Biochemist: The target is a NifU-like protein involved in Fe-S cluster formation, from Alphaproteobacteria.

Target sequence: MNAPLYNKEILRLAASIPFQERLDSPMASVEKRSPICGSRVTVDVNIDAEGRVSELGMLVRACALGQASASLLAANIIGKTPEELAAARDSLTDWLAGGEGPPDWPGIDIFTPALPHSARHASIRLAFEAAAQAAAEARG

Starting minibinder: QDEDEEKAEAAKAELLELMLDYADETDDDEVIELIVEFFDLASANADTPDDYERIEKRFERAIKNQ

The predicted pose of the binder on its target:
């Protein structure tokens, strides 16, 4: 029995993305775009003295799956290091490509029905890709 | 100019909440997929209060034909 690609929880996550305001003068800001579907995500990051994300700003223009992914990122990013974000990005990428998973990120298993829908994978990755790059740039 | 952006953000939020209300009232997967189509349109391809108003009218017509 297949779980549907979309469900009410995907829509709830997509409609309630935290931190959807840009930061004033962030330490780093990264925009990622999908050339195929036109999705784009901007992530602003500040890193504290201990090398952990202290503030997040975002602007998200993506399909419901990409918005739900950004929501899960935003809900769990505060306190993460750039290395933890890079690991989450890589684990998500590997899982979507057919590898072991899901990633150790709260709630991410909601995307299990999307595994056979390879056209959707780029949108699911965008927020994690932007956040990992922004955190690495902010740390220097 | 900043006021227009605030109006657009409010209109978007109201439209997405309307779509969630319809999704909560159905268990029909085909209806949910229709709602997602309009959700994607509002989230990725709209910028102005007028855009959201047009999407809302199209959405309500489409959902009533279900």
């Amino acid at each position: 029995m297949n779980a549907p690609l979309y469900n009410k929880e995907i829509l709830r996550l997509a409609a309630s993305i935290p931190f959807q305001e840009r930061l004033d003068s962030p330490m780093a800001s990264v925009e990622k775009r999908s050339p195929i579907c036109g999705s784009r995500v901007t992530v602003d990051v500040n890193i504290d003295a201990e090398g952990r994300v202290s503030e997040l700003g975002m602007l998200v223009r993506a399909c419901a799956l990409g918005q739900a992914s950004a929501s899960l990122l935003a809900a769990n990013i505060i306190g993460k290091t750039p290395e933890e974000l890079a690991a989450a990005r890589d684990s998500l990428t590997d899982w979507l490509a057919g590898g072991e998973g899901p990633p150790d990120w709260p709630g991410i298993d909601i995307f299990t029905p999307a595994l056979p829908h390879s056209a959707r994978h780029a949108s699911i990755r965008l927020a994690f890709e932007a956040a990992a790059q922004a955190a690495a740039e902010a740390r220097g | 100019q900043d006021e227009d952006e605030e109006k657009a953000e409010a209109a978007k939020a109201e439209l997405l909440e309307l779509m969630l209300d319809y999704a909560d009232e159905t268990d029909d997967d085909e209806v949910i997929e229709l709602i997602v189509e309009f959700f994607d349109l509002a989230s990725a391809n709209a910028d102005t209060p007028d855009d959201y108003e047009r999407i809302e009218k199209r959405f309500e017509r489409a959902i009533k034909n279900q």

Structural biologist: Nothing here comes from an assay; the structures and the effects on binding are all a model's predictions.

Biochemist: What does D40I do, in the binder's second helix?

Structural biologist: D40 rests against target C63 and hydrogen-bonds to the backbone of A64. The variant is predicted to bind worse, and the model cannot place it reliably. An isoleucine side chain cannot form that hydrogen bond, which may be the reason.

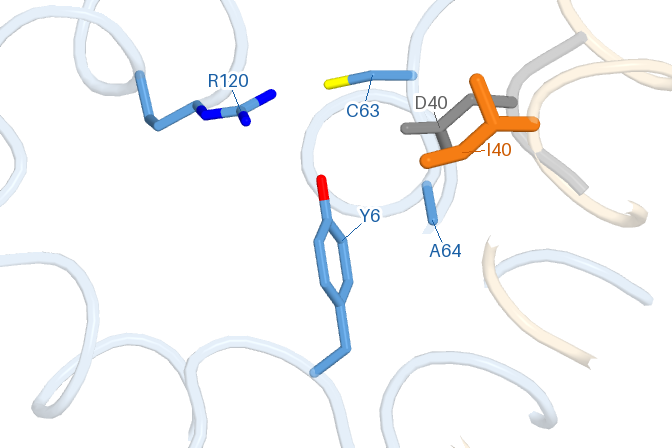
D40I near target Y6, C63, A64 and R120, with the old side chain gray, the new one orange and target residues blue. Throughout, dashed lines are the polar contacts of just the one model drawn; some don't hold up in repeat predictions, and the text doesn't count them.

Biochemist: And A46R, in the loop after that helix?

Structural biologist: A46 only grazes target R61. Predicted binding is about the same. The arginine finds no steady partner, and contacts elsewhere shift without net benefit.

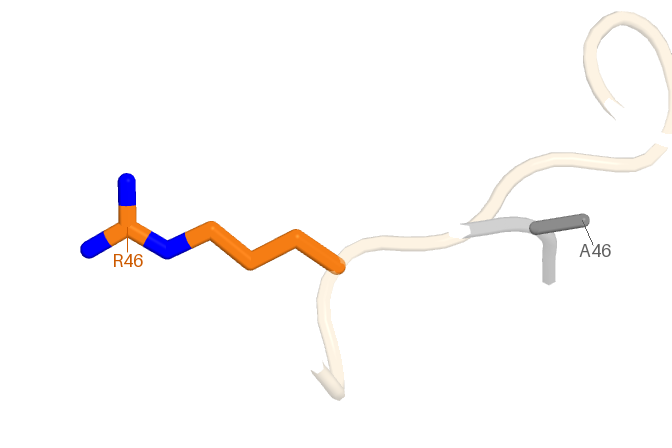
A46R, with the old binder laid onto the new pose.

Biochemist: What about N45Y next door?

Structural biologist: N45 also just brushes target R61. The calculation has no real preference here. Tyrosine stays equally marginal, so its ring apparently finds little to lie against.

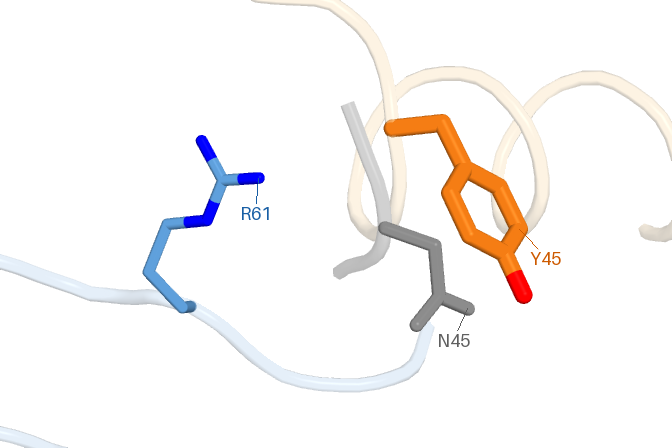
N45Y beside target R61.

Biochemist: How does A46K fare?

Structural biologist: It replaces the same alanine at the edge of target R61, and expected binding hardly moves. Like arginine, lysine makes no lasting contact, suggesting that a positive charge has nothing to pair with here.

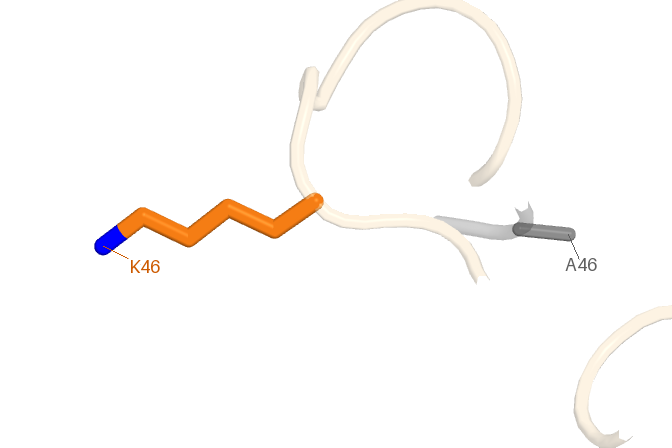
A46K, with the old binder superimposed on the new pose.

Biochemist: What happens with L20F+I32R?

Structural biologist: L20, in the binder's first helix, lies against target L11, R12 and A15, while I32, in the second, leans on target K8. The pair is expected to make a weaker binder, with no dependable bound arrangement. Either the ring's bulk or the new charge could be responsible.

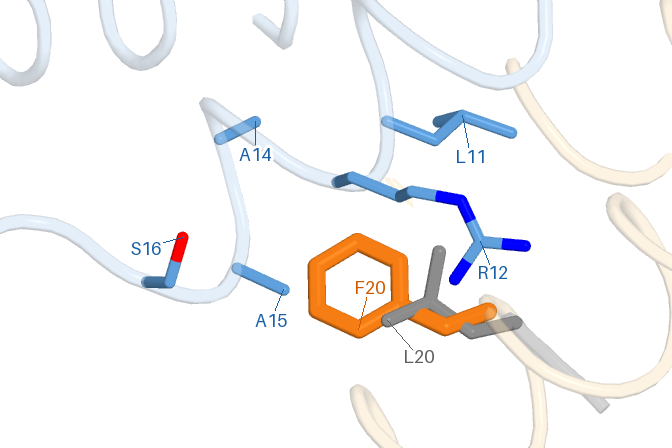
L20F overlaid on the earlier design's pose, with target L11, R12, A14, A15 and S16.

Biochemist: And A44D, at the end of the second helix?

Structural biologist: A44 hydrogen-bonds through its backbone to target R61. The variant is about as likely to bind, by the model. Aspartate touches target A62, but being near the positive R61 brings no evident reward.

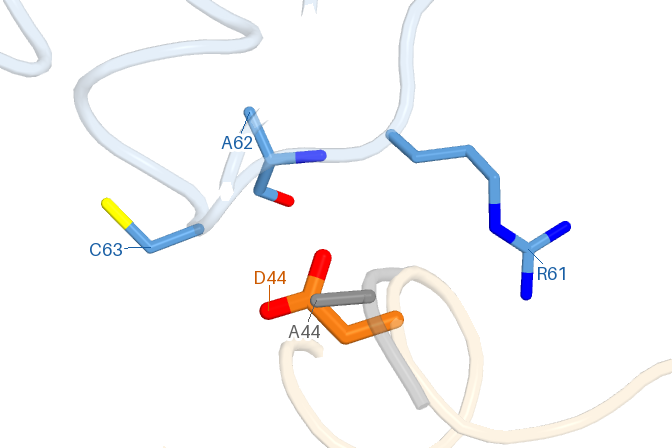
A44D with target R61, A62 and C63.

Biochemist: What does I32R do alone?

Structural biologist: It removes the isoleucine resting on target K8, and is predicted to diminish binding. No reliable complex emerges. Isoleucine probably suits the hydrocarbon stretch of that lysine, whereas arginine brings like charges together.

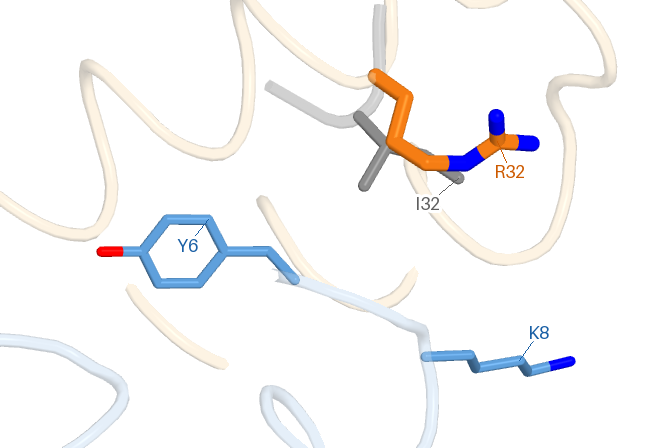
I32R near target Y6 and K8.

Biochemist: How about K12F+L20F, both in the first helix?

Structural biologist: Binder K12 skims target V60 and Q67, and L20 covers target L11, R12 and A15. The calculation disfavors this variant and leaves its placement uncertain. Both variants containing L20F fare worse, which casts suspicion on the ring, but neither isolates it.

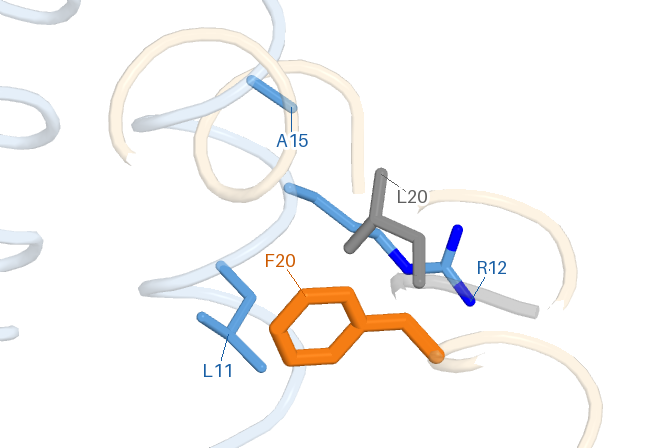
L20F with target L11, R12 and A15, the variant laid onto the earlier design's pose.

Biochemist: What about V36L, midway along the second helix?

Structural biologist: V36 sits against target Y6 and L11. Predicted binding is essentially unchanged, so the starting design remains the parent sequence. Leucine keeps both partners and reaches target N7, but the extra contact seems to buy nothing.

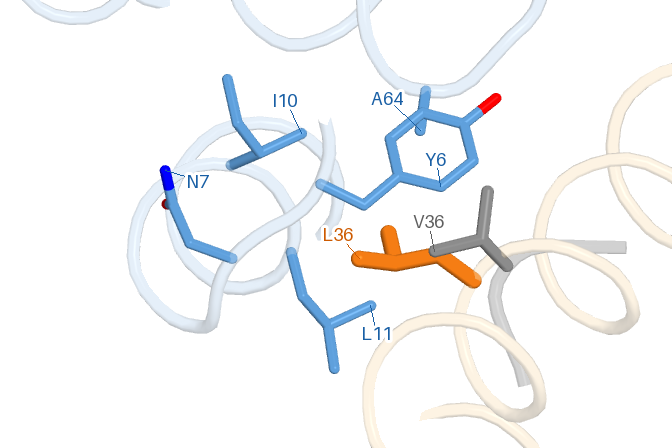
V36L among target Y6, N7, I10, L11 and A64.

Biochemist: And V36G?

Structural biologist: That strips away the side chain touching target Y6 and L11. It is predicted to bind far better, and becomes the parent sequence. Glycine scarcely meets either residue, but binder I32 now reaches target N7, F39 reaches target A64, and D40 hydrogen-bonds to target Y6. Hydrogen bonds from binder D24 to target K8 and from binder S43 to target Q67 disappear. Glycine usually destabilizes a helix, so my inference is that it pays its way by letting its neighbors settle against the target as valine and leucine do not.

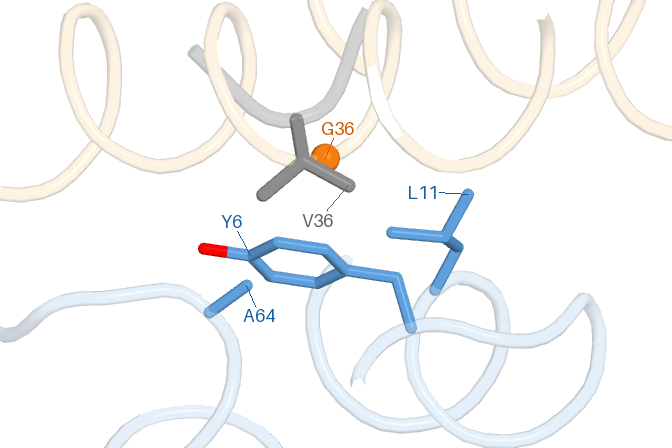
V36G facing target Y6, L11 and A64.

Biochemist: On that background, what does E33Q+D47P do?

Structural biologist: E33, in the binder's second helix, touches target Y6, and the loop residue D47 forms a salt bridge with target R61. The variant is much less likely to bind, by the model, which finds no convincing pose. Proline cannot keep the salt bridge and restricts the backbone, though this pair alone cannot assign blame.

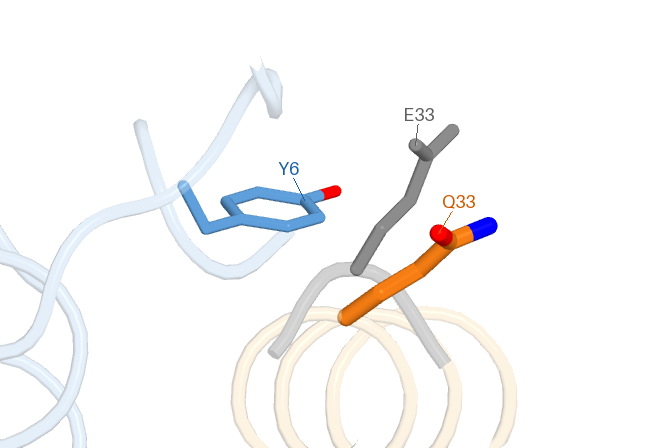
E33Q next to target Y6.

Biochemist: What about A23L+D24S, in the first helix?

Structural biologist: A23 lightly touches target K8 and L11, while D24 pairs its charge with target R12. This is expected to be a weaker binder. L23 nestles against K8 and L11, with a backbone hydrogen bond to K8, but S24 only grazes K8. Binder L20 trades target L11 for A15, which binder L16 loses. The missing salt bridge or the rearranged packing may outweigh what leucine adds.

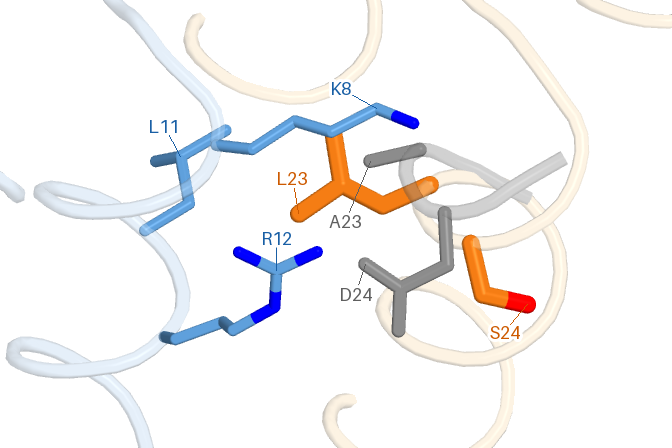
A23L+D24S with target K8, L11 and R12.

Biochemist: And I32F+D40Q?

Structural biologist: In the parent sequence, I32 contacts target Y6, N7 and K8. D40 lies against target Y6 and C63, hydrogen-bonds to Y6 and the A64 backbone, and forms a salt bridge with R120. The pair is predicted to bind far worse, with no trustworthy structure. Both replacements are larger, so crowding at either site is plausible.

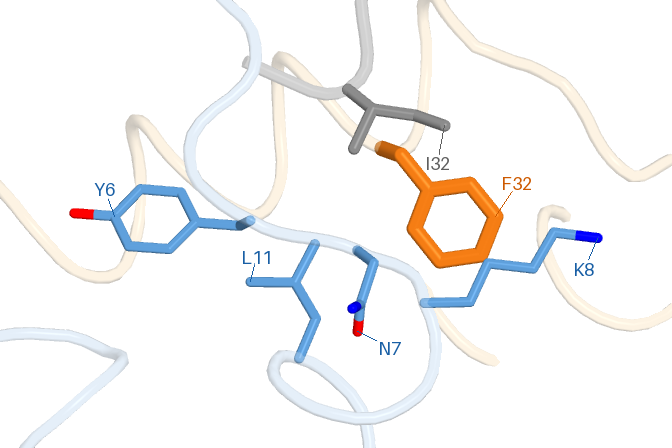
I32F near target Y6, N7, K8 and L11.

Biochemist: How does D40S compare?

Structural biologist: It alters that same network with target Y6, C63, A64 and R120. The calculation rates it about level, so aspartate stays. Serine keeps both hydrogen bonds and the C63 contact while losing the salt bridge. A compact hydrogen-bonding group therefore seems to matter more than charge, which also fits D40I.

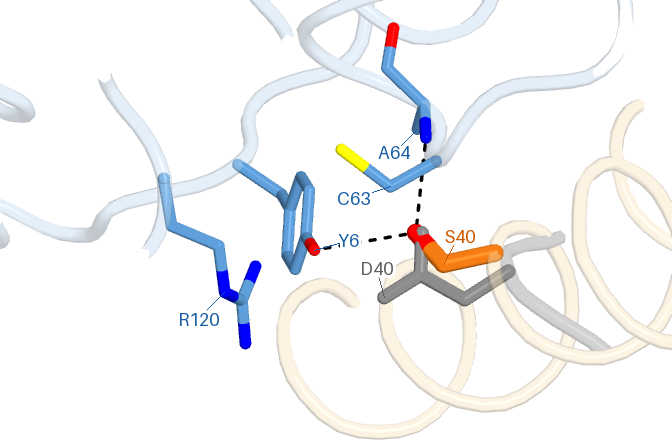
D40S with target Y6, C63, A64 and R120.

Biochemist: What about E33Q by itself?

Structural biologist: E33 simply rests on target Y6. The substitution is predicted to boost binding and joins V36G in the parent sequence. Glutamine touches target P4 as well as Y6, and hydrogen-bonds to the backbone of L5 and Y6. Its amide can donate hydrogen bonds, unlike a charged glutamate, which probably suits this loop's exposed backbone. That also points to D47P as the liability in the earlier pair.

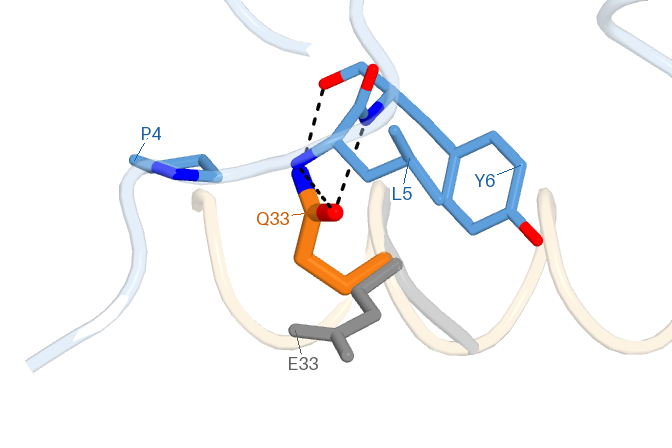
E33Q alongside target P4, L5 and Y6.

Biochemist: And I32K?

Structural biologist: I32 still lies across target Y6, N7 and K8. Lysine is strongly disfavored by the calculation. It barely reaches Y6, and target K8 loses its hydrogen bonds to the backbones of binder A23 and T26, plus its salt bridge with binder D27. As with arginine, repulsion of K8 is a likely cause.

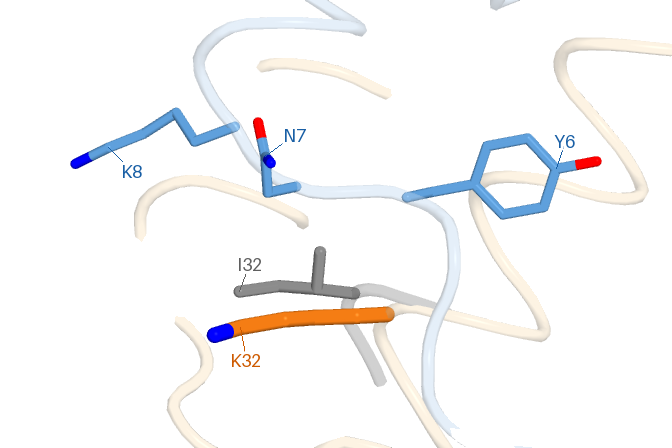
I32K beside target Y6, N7 and K8.

Biochemist: What does G36I+D40W do?

Structural biologist: G36 hardly touches target Y6 and L11, while D40 engages target Y6, C63, A64 and R120. A much weaker binder is expected, and the model cannot settle on a complex. Isoleucine may refill the space glycine opens, and tryptophan may be too large for the polar site, but their effects cannot be separated.

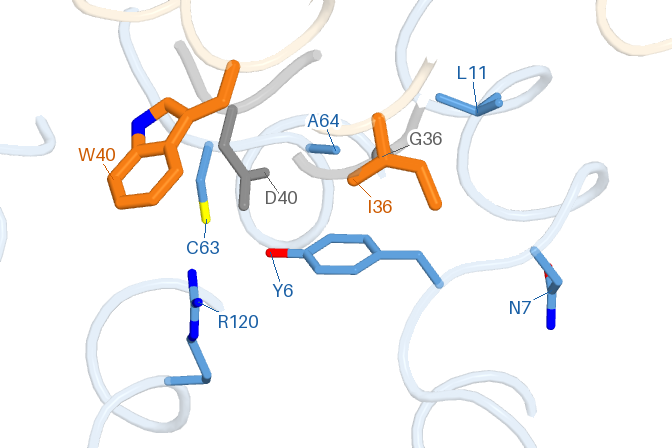
G36I+D40W among target Y6, N7, L11, C63, A64 and R120.

Biochemist: How about D2S+E37R?

Structural biologist: D2, near the binder's N-terminus, has no stable target contact, and E37, in the second helix, just skims target Y6. The variant is predicted to bind better, so both substitutions carry forward. S2 remains free and R37 marginal, although binder K12 gains a hydrogen bond to the backbone of target V60. The substituted residues' contacts do not explain the gain, and neither can take sole credit.

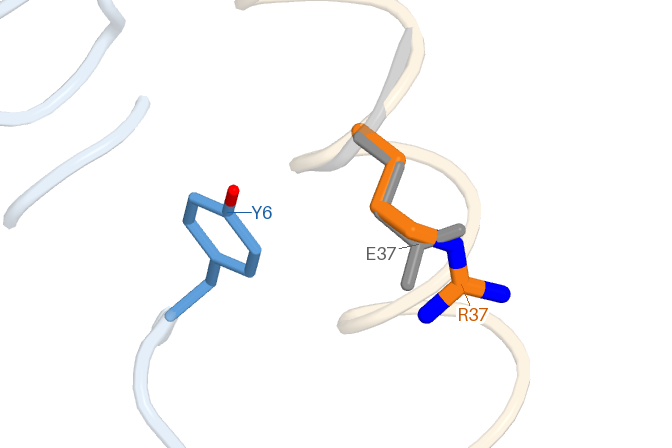
E37R near target Y6.

Biochemist: And A44L?

Structural biologist: A44 touches target A62 and bonds through its backbone to target R61. Predicted binding stays much the same, so alanine is kept. Leucine preserves those interactions and adds packing against target R61 and C63. However, binder K12 loses its bond to target V60, and binder S43 loses its backbone pairing with target A62 and its contact with Q67. Gains and losses may cancel.

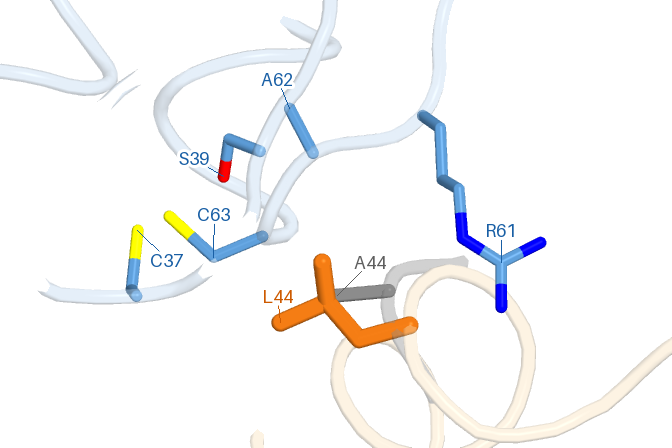
A44L with target C37, S39, R61, A62 and C63.

Biochemist: Which design comes out best overall?

Structural biologist: The one carrying D2S+E33Q+V36G+E37R. It is predicted to bind far better than the start, with a confidently modelled interface.

Its sequence is: QSEDEEKAEAAKAELLELMLDYADETDDDEVIQLIGRFFDLASANADTPDDYERIEKRFERAIKNQ

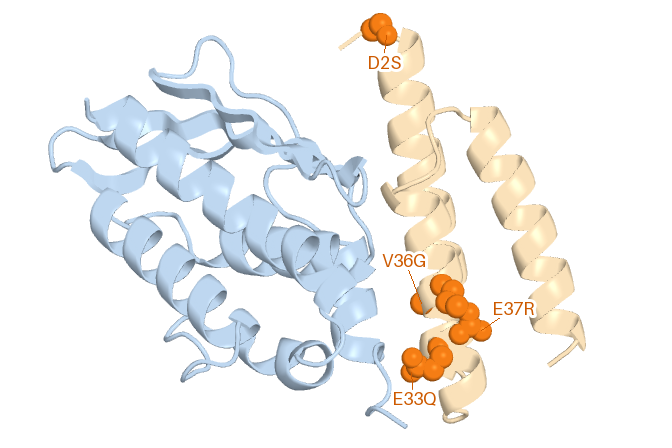
The final complex, with the target pale blue, the binder pale orange and side chains that differ from the start as orange spheres.

Biochemist: So what does this target want from a binder?

Structural biologist: The predictions favor a second helix with isoleucine at 32 against target K8, glutamine at 33 for the backbone of target L5 and Y6, glycine at 36, and a compact hydrogen-bonding residue, aspartate or serine, at 40. They also favor S2 and R37 together, for unclear reasons.

In the modelled complex, binder L16, L20, I35 and F39 cover the hydrophobic patch around target L11 and A15. Binder D24, D27 and D47 pair with target R12, K8 and R61, respectively. None of these binder positions is varied alone, so their roles rest mainly on the structure.

The predictions argue against a positive charge at binder position 32 and isoleucine at 40. Less directly, they discourage bulky residues at 20 and 40, and giving up the acids at 24 and 47. Larger side chains at 44 to 46 offer no predicted gain.